Biochemist: The target is an XRE family transcriptional regulator from Conexibacter, possibly just one domain of it, and the binder is a nanobody.

Target: MGTRTLDRRRLDSPHRNPLLERFGLAARRLREERGLTRDAVGVASGLSPVYIGNIERGEVNPTLLTQTRLATGLGIPLDALVAAAFGDDERDR

Starting nanobody: QVQLQESGGGLVQAGGSLRLSCAASGNTFSTNNMGWYRQAPGKEREFVAAIWSNGVTVYADSVKGRFTISRDNAKNTVYLQMNSLKPEDTAVYYCASFAGLYWGQGTQVTVSS

How does it sit?

Structural biologist: All structures and binding changes here are computational predictions, not observations. Numbering runs sequentially along each chain, without an antibody scheme.

The nanobody covers helical target residues and their adjoining loops. In CDR1, N33 touches the target's G75 and hydrogen-bonds to its backbone. In CDR2, W52 lies against A44, G73 and G75 and bonds to the T72 backbone, while V56 meets V43 and A44, and V58 meets A40 and V43. Framework Y37 and CDR3's F98 both contact R34 and bond to its backbone. F98 also reaches L36 and G75, framework F47 touches L36, and CDR3's L101 rests on E33 and R34. This design is our first reference.

Biochemist: Would you expect N54R/V56A to loosen its hold?

Structural biologist: Yes, the predicted hold loosens, and the mutant has no reliable placement. N54 only grazes the target's T72, whereas V56 covers V43 and A44. Alanine may cover too little, or the long, charged arginine may fit poorly.

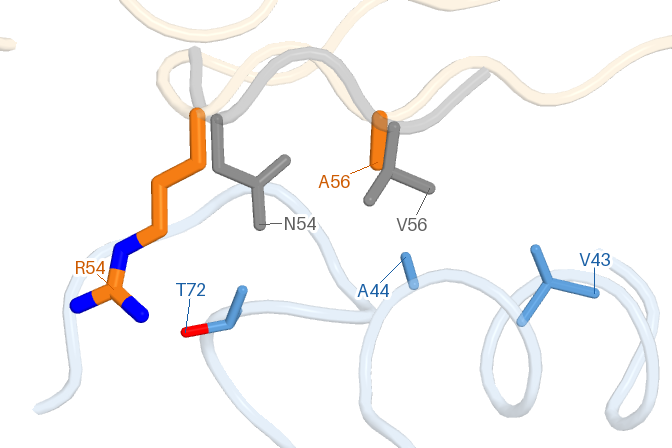
V56A and N54R near the target's V43, A44 and T72, with old side chains gray, new ones orange and target residues blue. The close-ups each come from a single predicted structure, whose polar contacts are dashed; the description keeps to bonds found in a majority of the models.

Biochemist: Is binding preserved with N33L/W52F?

Structural biologist: No, predicted binding is greatly reduced, with no dependable pose. Neither new side chain can donate a hydrogen bond, as N33 can to the target's G75 and W52 to T72. Phenylalanine also offers less surface. Either substitution could be responsible.

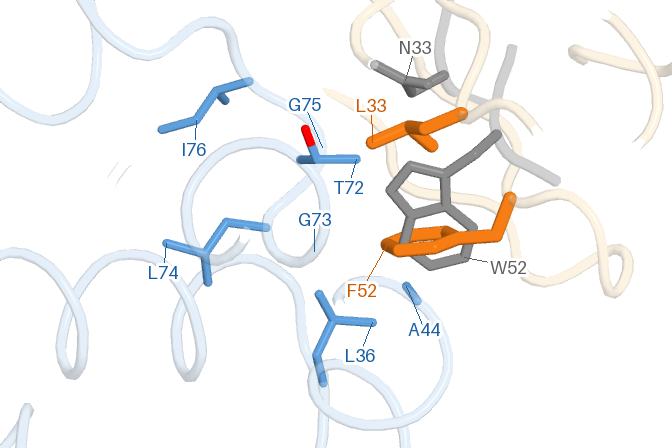
W52F and N33L beside the target's A44, T72, G73 and G75.

Biochemist: Is N54Y/V56F likely to gain or lose affinity?

Structural biologist: Likely to lose a great deal, and its position becomes uncertain. Two aromatic rings may crowd the place where a compact valine meets the target's V43 and A44, though their effects cannot be separated.

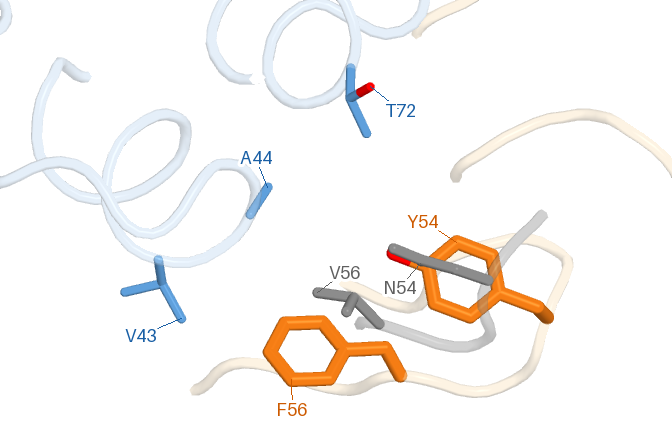
V56F and N54Y with the target's V43, A44 and T72.

Biochemist: Should F29W/W52S bind worse than the reference?

Structural biologist: Yes, far worse in the prediction, without a settled pose. F29, in CDR1, makes no steady target contact. Serine cannot replace the broad W52 ring over the target's A44, G73 and G75, which makes it the likelier cause, though an unproven one.

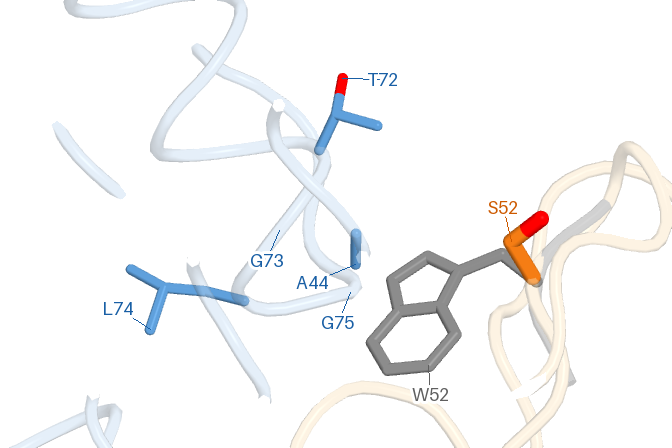
W52S, overlaid on the reference pose, by the target's A44, T72, G73 and G75.

Biochemist: Tell me plainly whether A99N helps or harms.

Structural biologist: Neither, really, as modelled. A99, in CDR3, skims the target's R34, G75 and I76. The longer asparagine rests against P77, but that brings no clear advantage, so the reference stays.

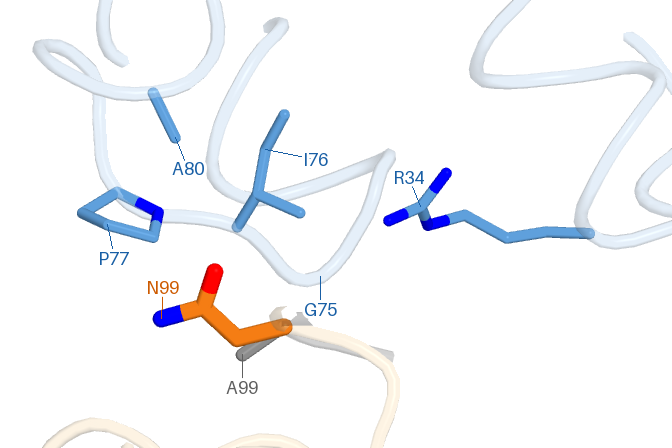
A99N among the target's R34, G75, I76 and P77.

Biochemist: Would V56D/L101S loosen the hold?

Structural biologist: Yes, the computed hold loosens sharply, leaving no trustworthy pose. Aspartate brings charge to the target's nonpolar V43 and A44, while serine removes most of the side chain lying along E33 and R34. Both are plausible costs.

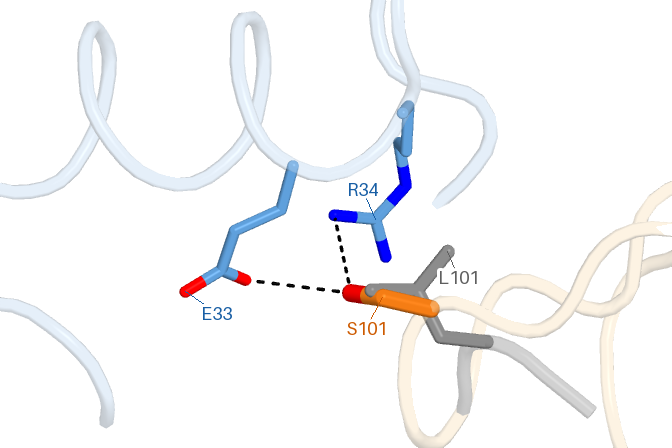
L101S next to the target's E33 and R34.

Biochemist: Does F29Y/T57I preserve binding?

Structural biologist: No, it is predicted to fall, and the placement is unsure. F29 has no lasting contact, and CDR2's T57 only brushes the target's V43, so the contacts don't explain this loss.

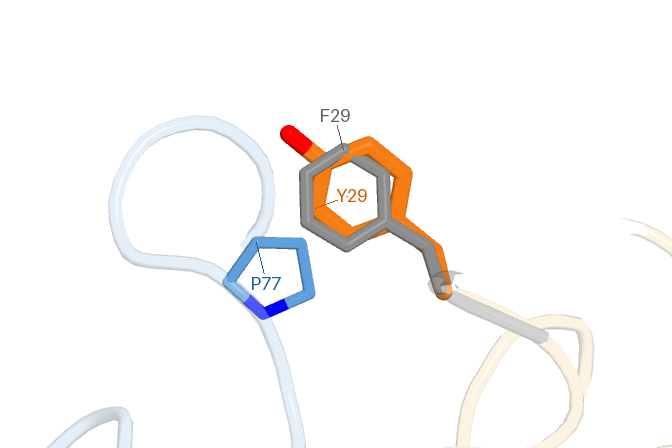
F29Y, overlaid on the reference pose, with the target's P77.

Biochemist: Assess F29M/L101Q: a gain in affinity or a loss?

Structural biologist: A large predicted loss, with no convincing pose. Glutamine puts a polar amide where leucine meets the target's E33 and R34. That may suit their carbon stems poorly, but F29M could contribute too.

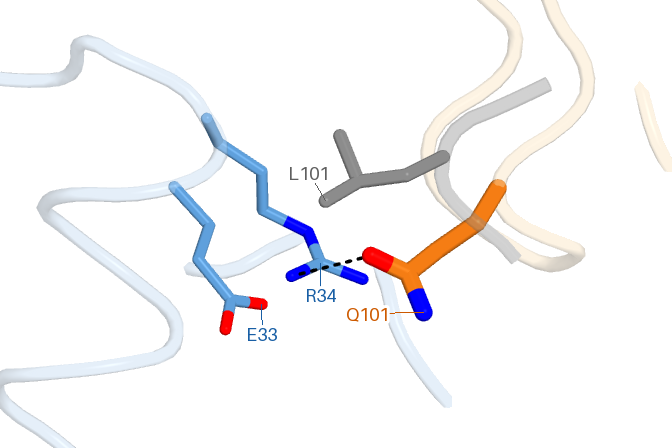
L101Q alongside the target's E33 and R34.

Biochemist: Should L101A bind worse than the reference?

Structural biologist: Yes, it should bind far worse, and it cannot be placed with confidence. This substitution isolates position 101. Although the target's E33 and R34 have charged tips, their stems offer nonpolar surface, which leucine can cover and alanine probably cannot reach.

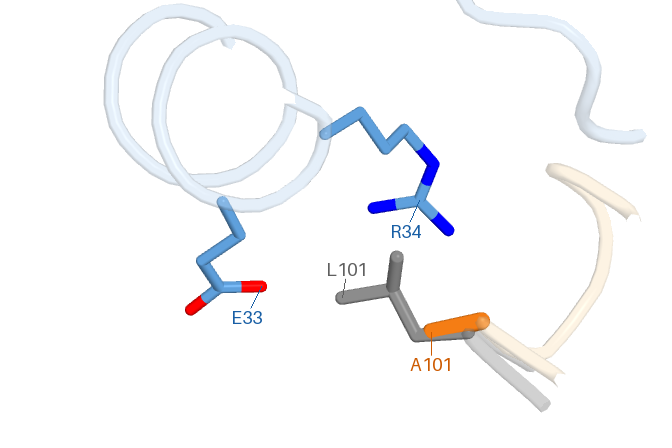
L101A facing the target's E33 and R34.

Biochemist: Does V58I help or harm?

Structural biologist: Neither, by prediction. Isoleucine keeps the target's A40 and trades V43 for A44. Elsewhere, F47 gains contact with G35, and the A99 backbone bonds to R34. The extra carbon seems tolerated without benefit, so we keep valine.

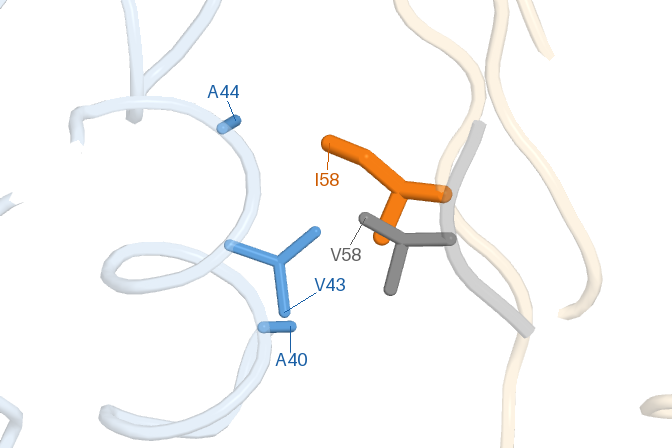
V58I against the target's A40, V43 and A44.

Biochemist: Would you expect F98W to loosen the hold?

Structural biologist: Yes, markedly in the model, which finds no secure arrangement. F98 sits among the target's R34, L36 and G75. A double ring may be too large there and could disturb the backbone hydrogen bond to R34.

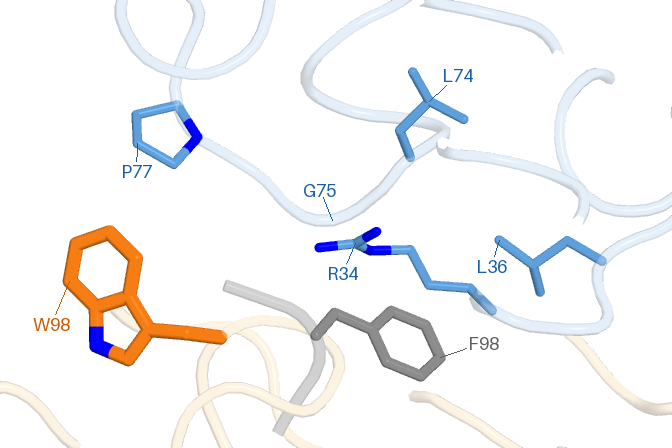
F98W near the target's R34, L36 and G75.

Biochemist: Is binding preserved with F98Y?

Structural biologist: No, predicted binding drops steeply, again with an unresolved pose. Tyrosine adds only a hydroxyl, which suggests that the space by the target's L36 and G75 tolerates extra length or polarity poorly.

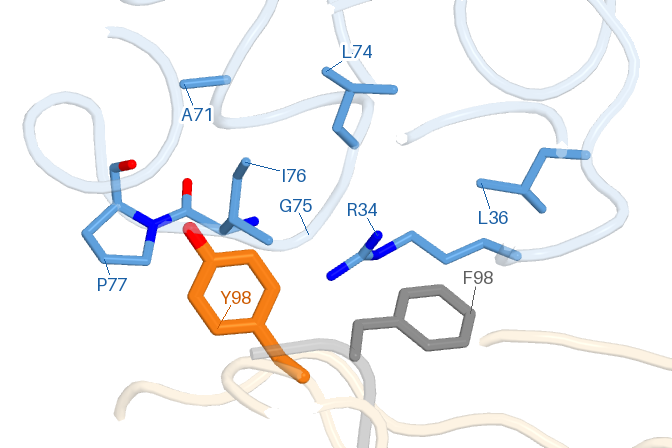
F98Y, overlaid on the reference pose, amid the target's R34, L36, L74 and G75.

Biochemist: Is W52N/L101N likely to gain or lose affinity?

Structural biologist: Likely to lose it, with no firm pose. Small amides replace the ring over the target's A44, G73 and G75 and the leucine along E33 and R34. Lost nonpolar coverage is a reasonable inference, though I cannot apportion it.

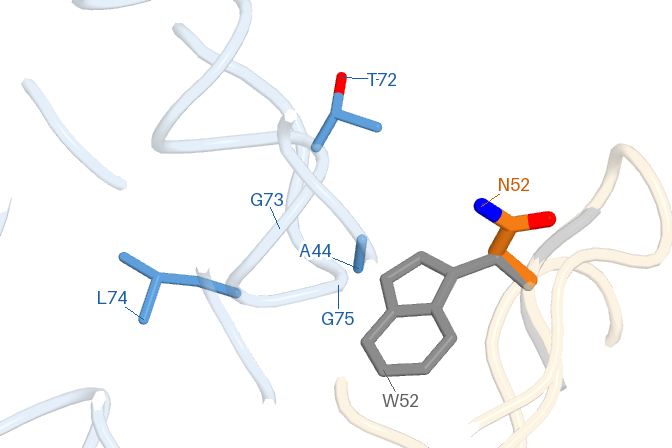
W52N, overlaid on the reference pose, beside the target's A44, T72, G73 and G75.

Biochemist: Should N33A bind worse than the reference?

Structural biologist: No, it should bind better, and it becomes the reference. Alanine still touches the target's G75, and the hydrogen bond now runs backbone to backbone. W52 gains a bond to the G73 backbone but loses G75 contact, and V58 loses V43. A smaller side chain may let the main chains meet more comfortably.

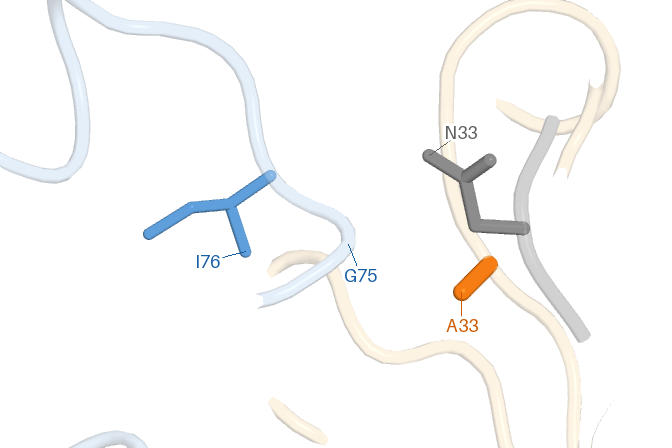
N33A by the target's G75 and I76.

Biochemist: On that background, does N32G/L101M help or harm?

Structural biologist: Neither, in the prediction. CDR1's N32 only skirts the target's G75, I76 and P77, and glycine just grazes G75. Methionine lets go of E33 but keeps R34, consistent with a sizeable nonpolar side chain sufficing there. Neither substitution is kept.

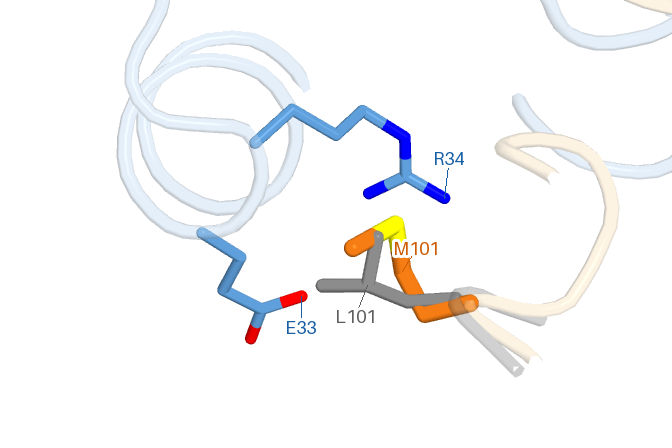
L101M with the target's E33 and R34.

Biochemist: Would V56I loosen the hold?

Structural biologist: No, the modelled hold is about unchanged. Isoleucine keeps the target's A44 and gives up V43. Similar branched, nonpolar chemistry seems acceptable, but valine stays.

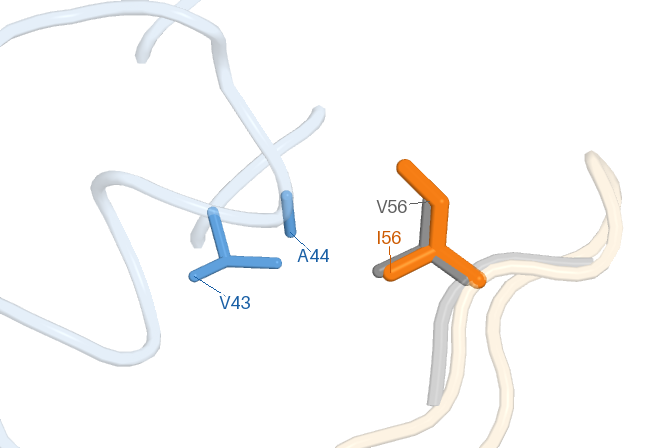
V56I beside the target's V43 and A44.

Biochemist: Does F98H preserve binding?

Structural biologist: No, predicted binding is reduced. Histidine retains the backbone bond to the target's R34 and the contacts with R34, L36 and G75, and V58 regains V43. The contacts don't explain the decline, though a more polar ring may be costlier to bury.

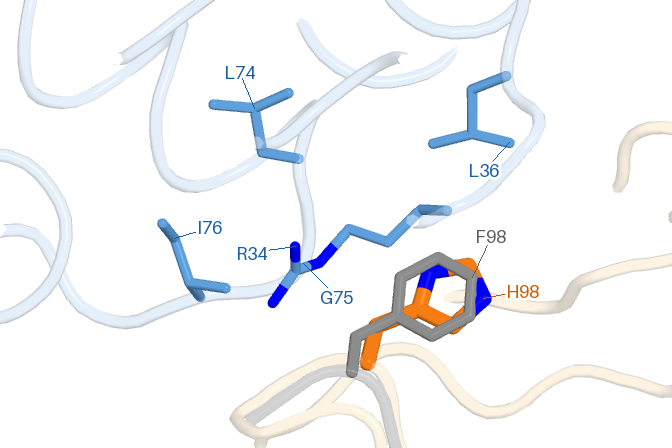
F98H among the target's R34, L36 and G75.

Biochemist: With A33 in place, is A99N likely to gain or lose affinity?

Structural biologist: Likely to gain, and it joins the reference. Alanine skims the target's G75 and I76, while asparagine settles against P77. It made that contact before without benefit, so its value appears to depend on N33A, for reasons the contacts don't reveal.

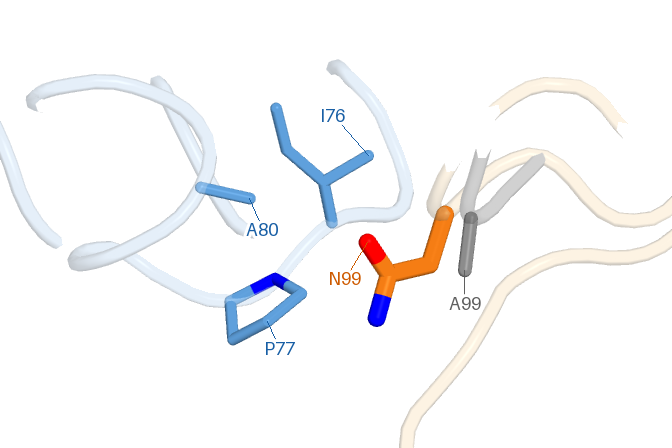
A99N near the target's I76, P77 and A80.

Biochemist: Should S53P/F98L bind worse than this reference?

Structural biologist: No, it should bind better, and both substitutions are kept. Position 53, in CDR2, has no steady target contact either way. Leucine keeps the backbone bond to the target's R34 and still touches G75, but no longer nestles against R34 or L36. A33 loses its bond and contact with G75, whose backbone now pairs with that of N99. W52 gains contact with T72 and loses its G73 bond. Proline may stiffen CDR2, or leucine may let CDR3 settle closer, but neither can be credited alone.

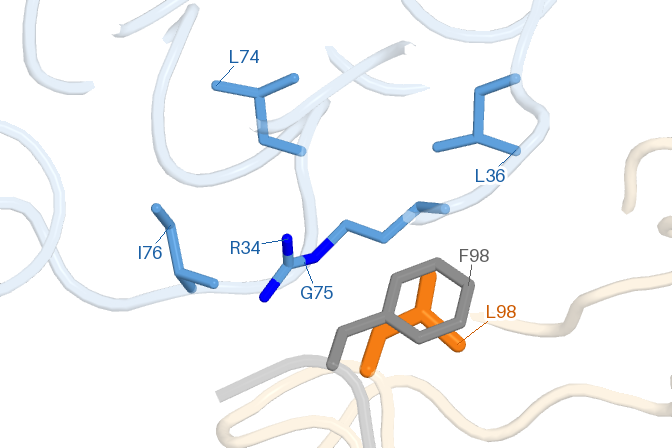
F98L next to the target's R34, L36 and G75.

Biochemist: Which design is best overall?

Structural biologist: N33A/S53P/F98L/A99N, which has a confidently modelled interface and is predicted to bind far better than the start.

Final nanobody: QVQLQESGGGLVQAGGSLRLSCAASGNTFSTNAMGWYRQAPGKEREFVAAIWPNGVTVYADSVKGRFTISRDNAKNTVYLQMNSLKPEDTAVYYCASLNGLYWGQGTQVTVSS

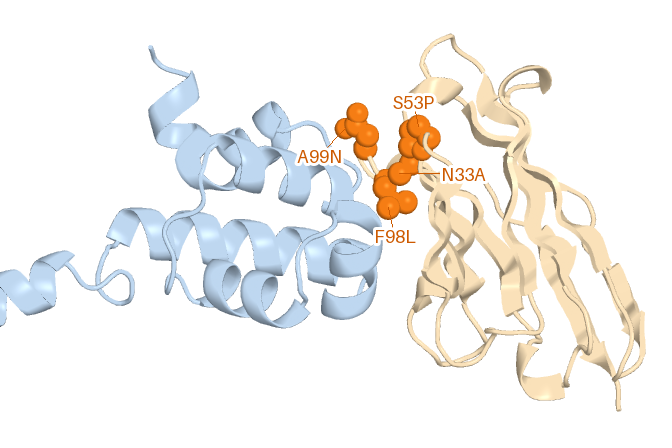
The final complex, with the target pale blue, the binder pale orange and side chains that differ from the start as orange spheres.

Biochemist: What does this target want from a binder?

Structural biologist: The predictions favor nonpolar coverage with hydrogen bonds to the target's backbone. In the final design, Y37 and L98 bond to the target's R34, W52 to T72, and N99 to G75. F47 covers G35 and L36, although it and Y37 were never varied.

On the binder, they favor tryptophan at 52 over the target's A44, T72 and G73, though its replacements all came with other substitutions. Valine or isoleucine suits 56 and 58, facing A40, V43 and A44. Position 101 wants leucine, or perhaps methionine, along R34. Position 98 takes phenylalanine or, alongside P53, leucine. Alanine is favored at 33, and with it asparagine at 99.

They argue against larger or more polar rings at 98 and against shortening 101. Less certainly, since the evidence comes from paired substitutions, they disfavor shrinking 52, polar residues at 101, and tiny, charged or aromatic residues at 56.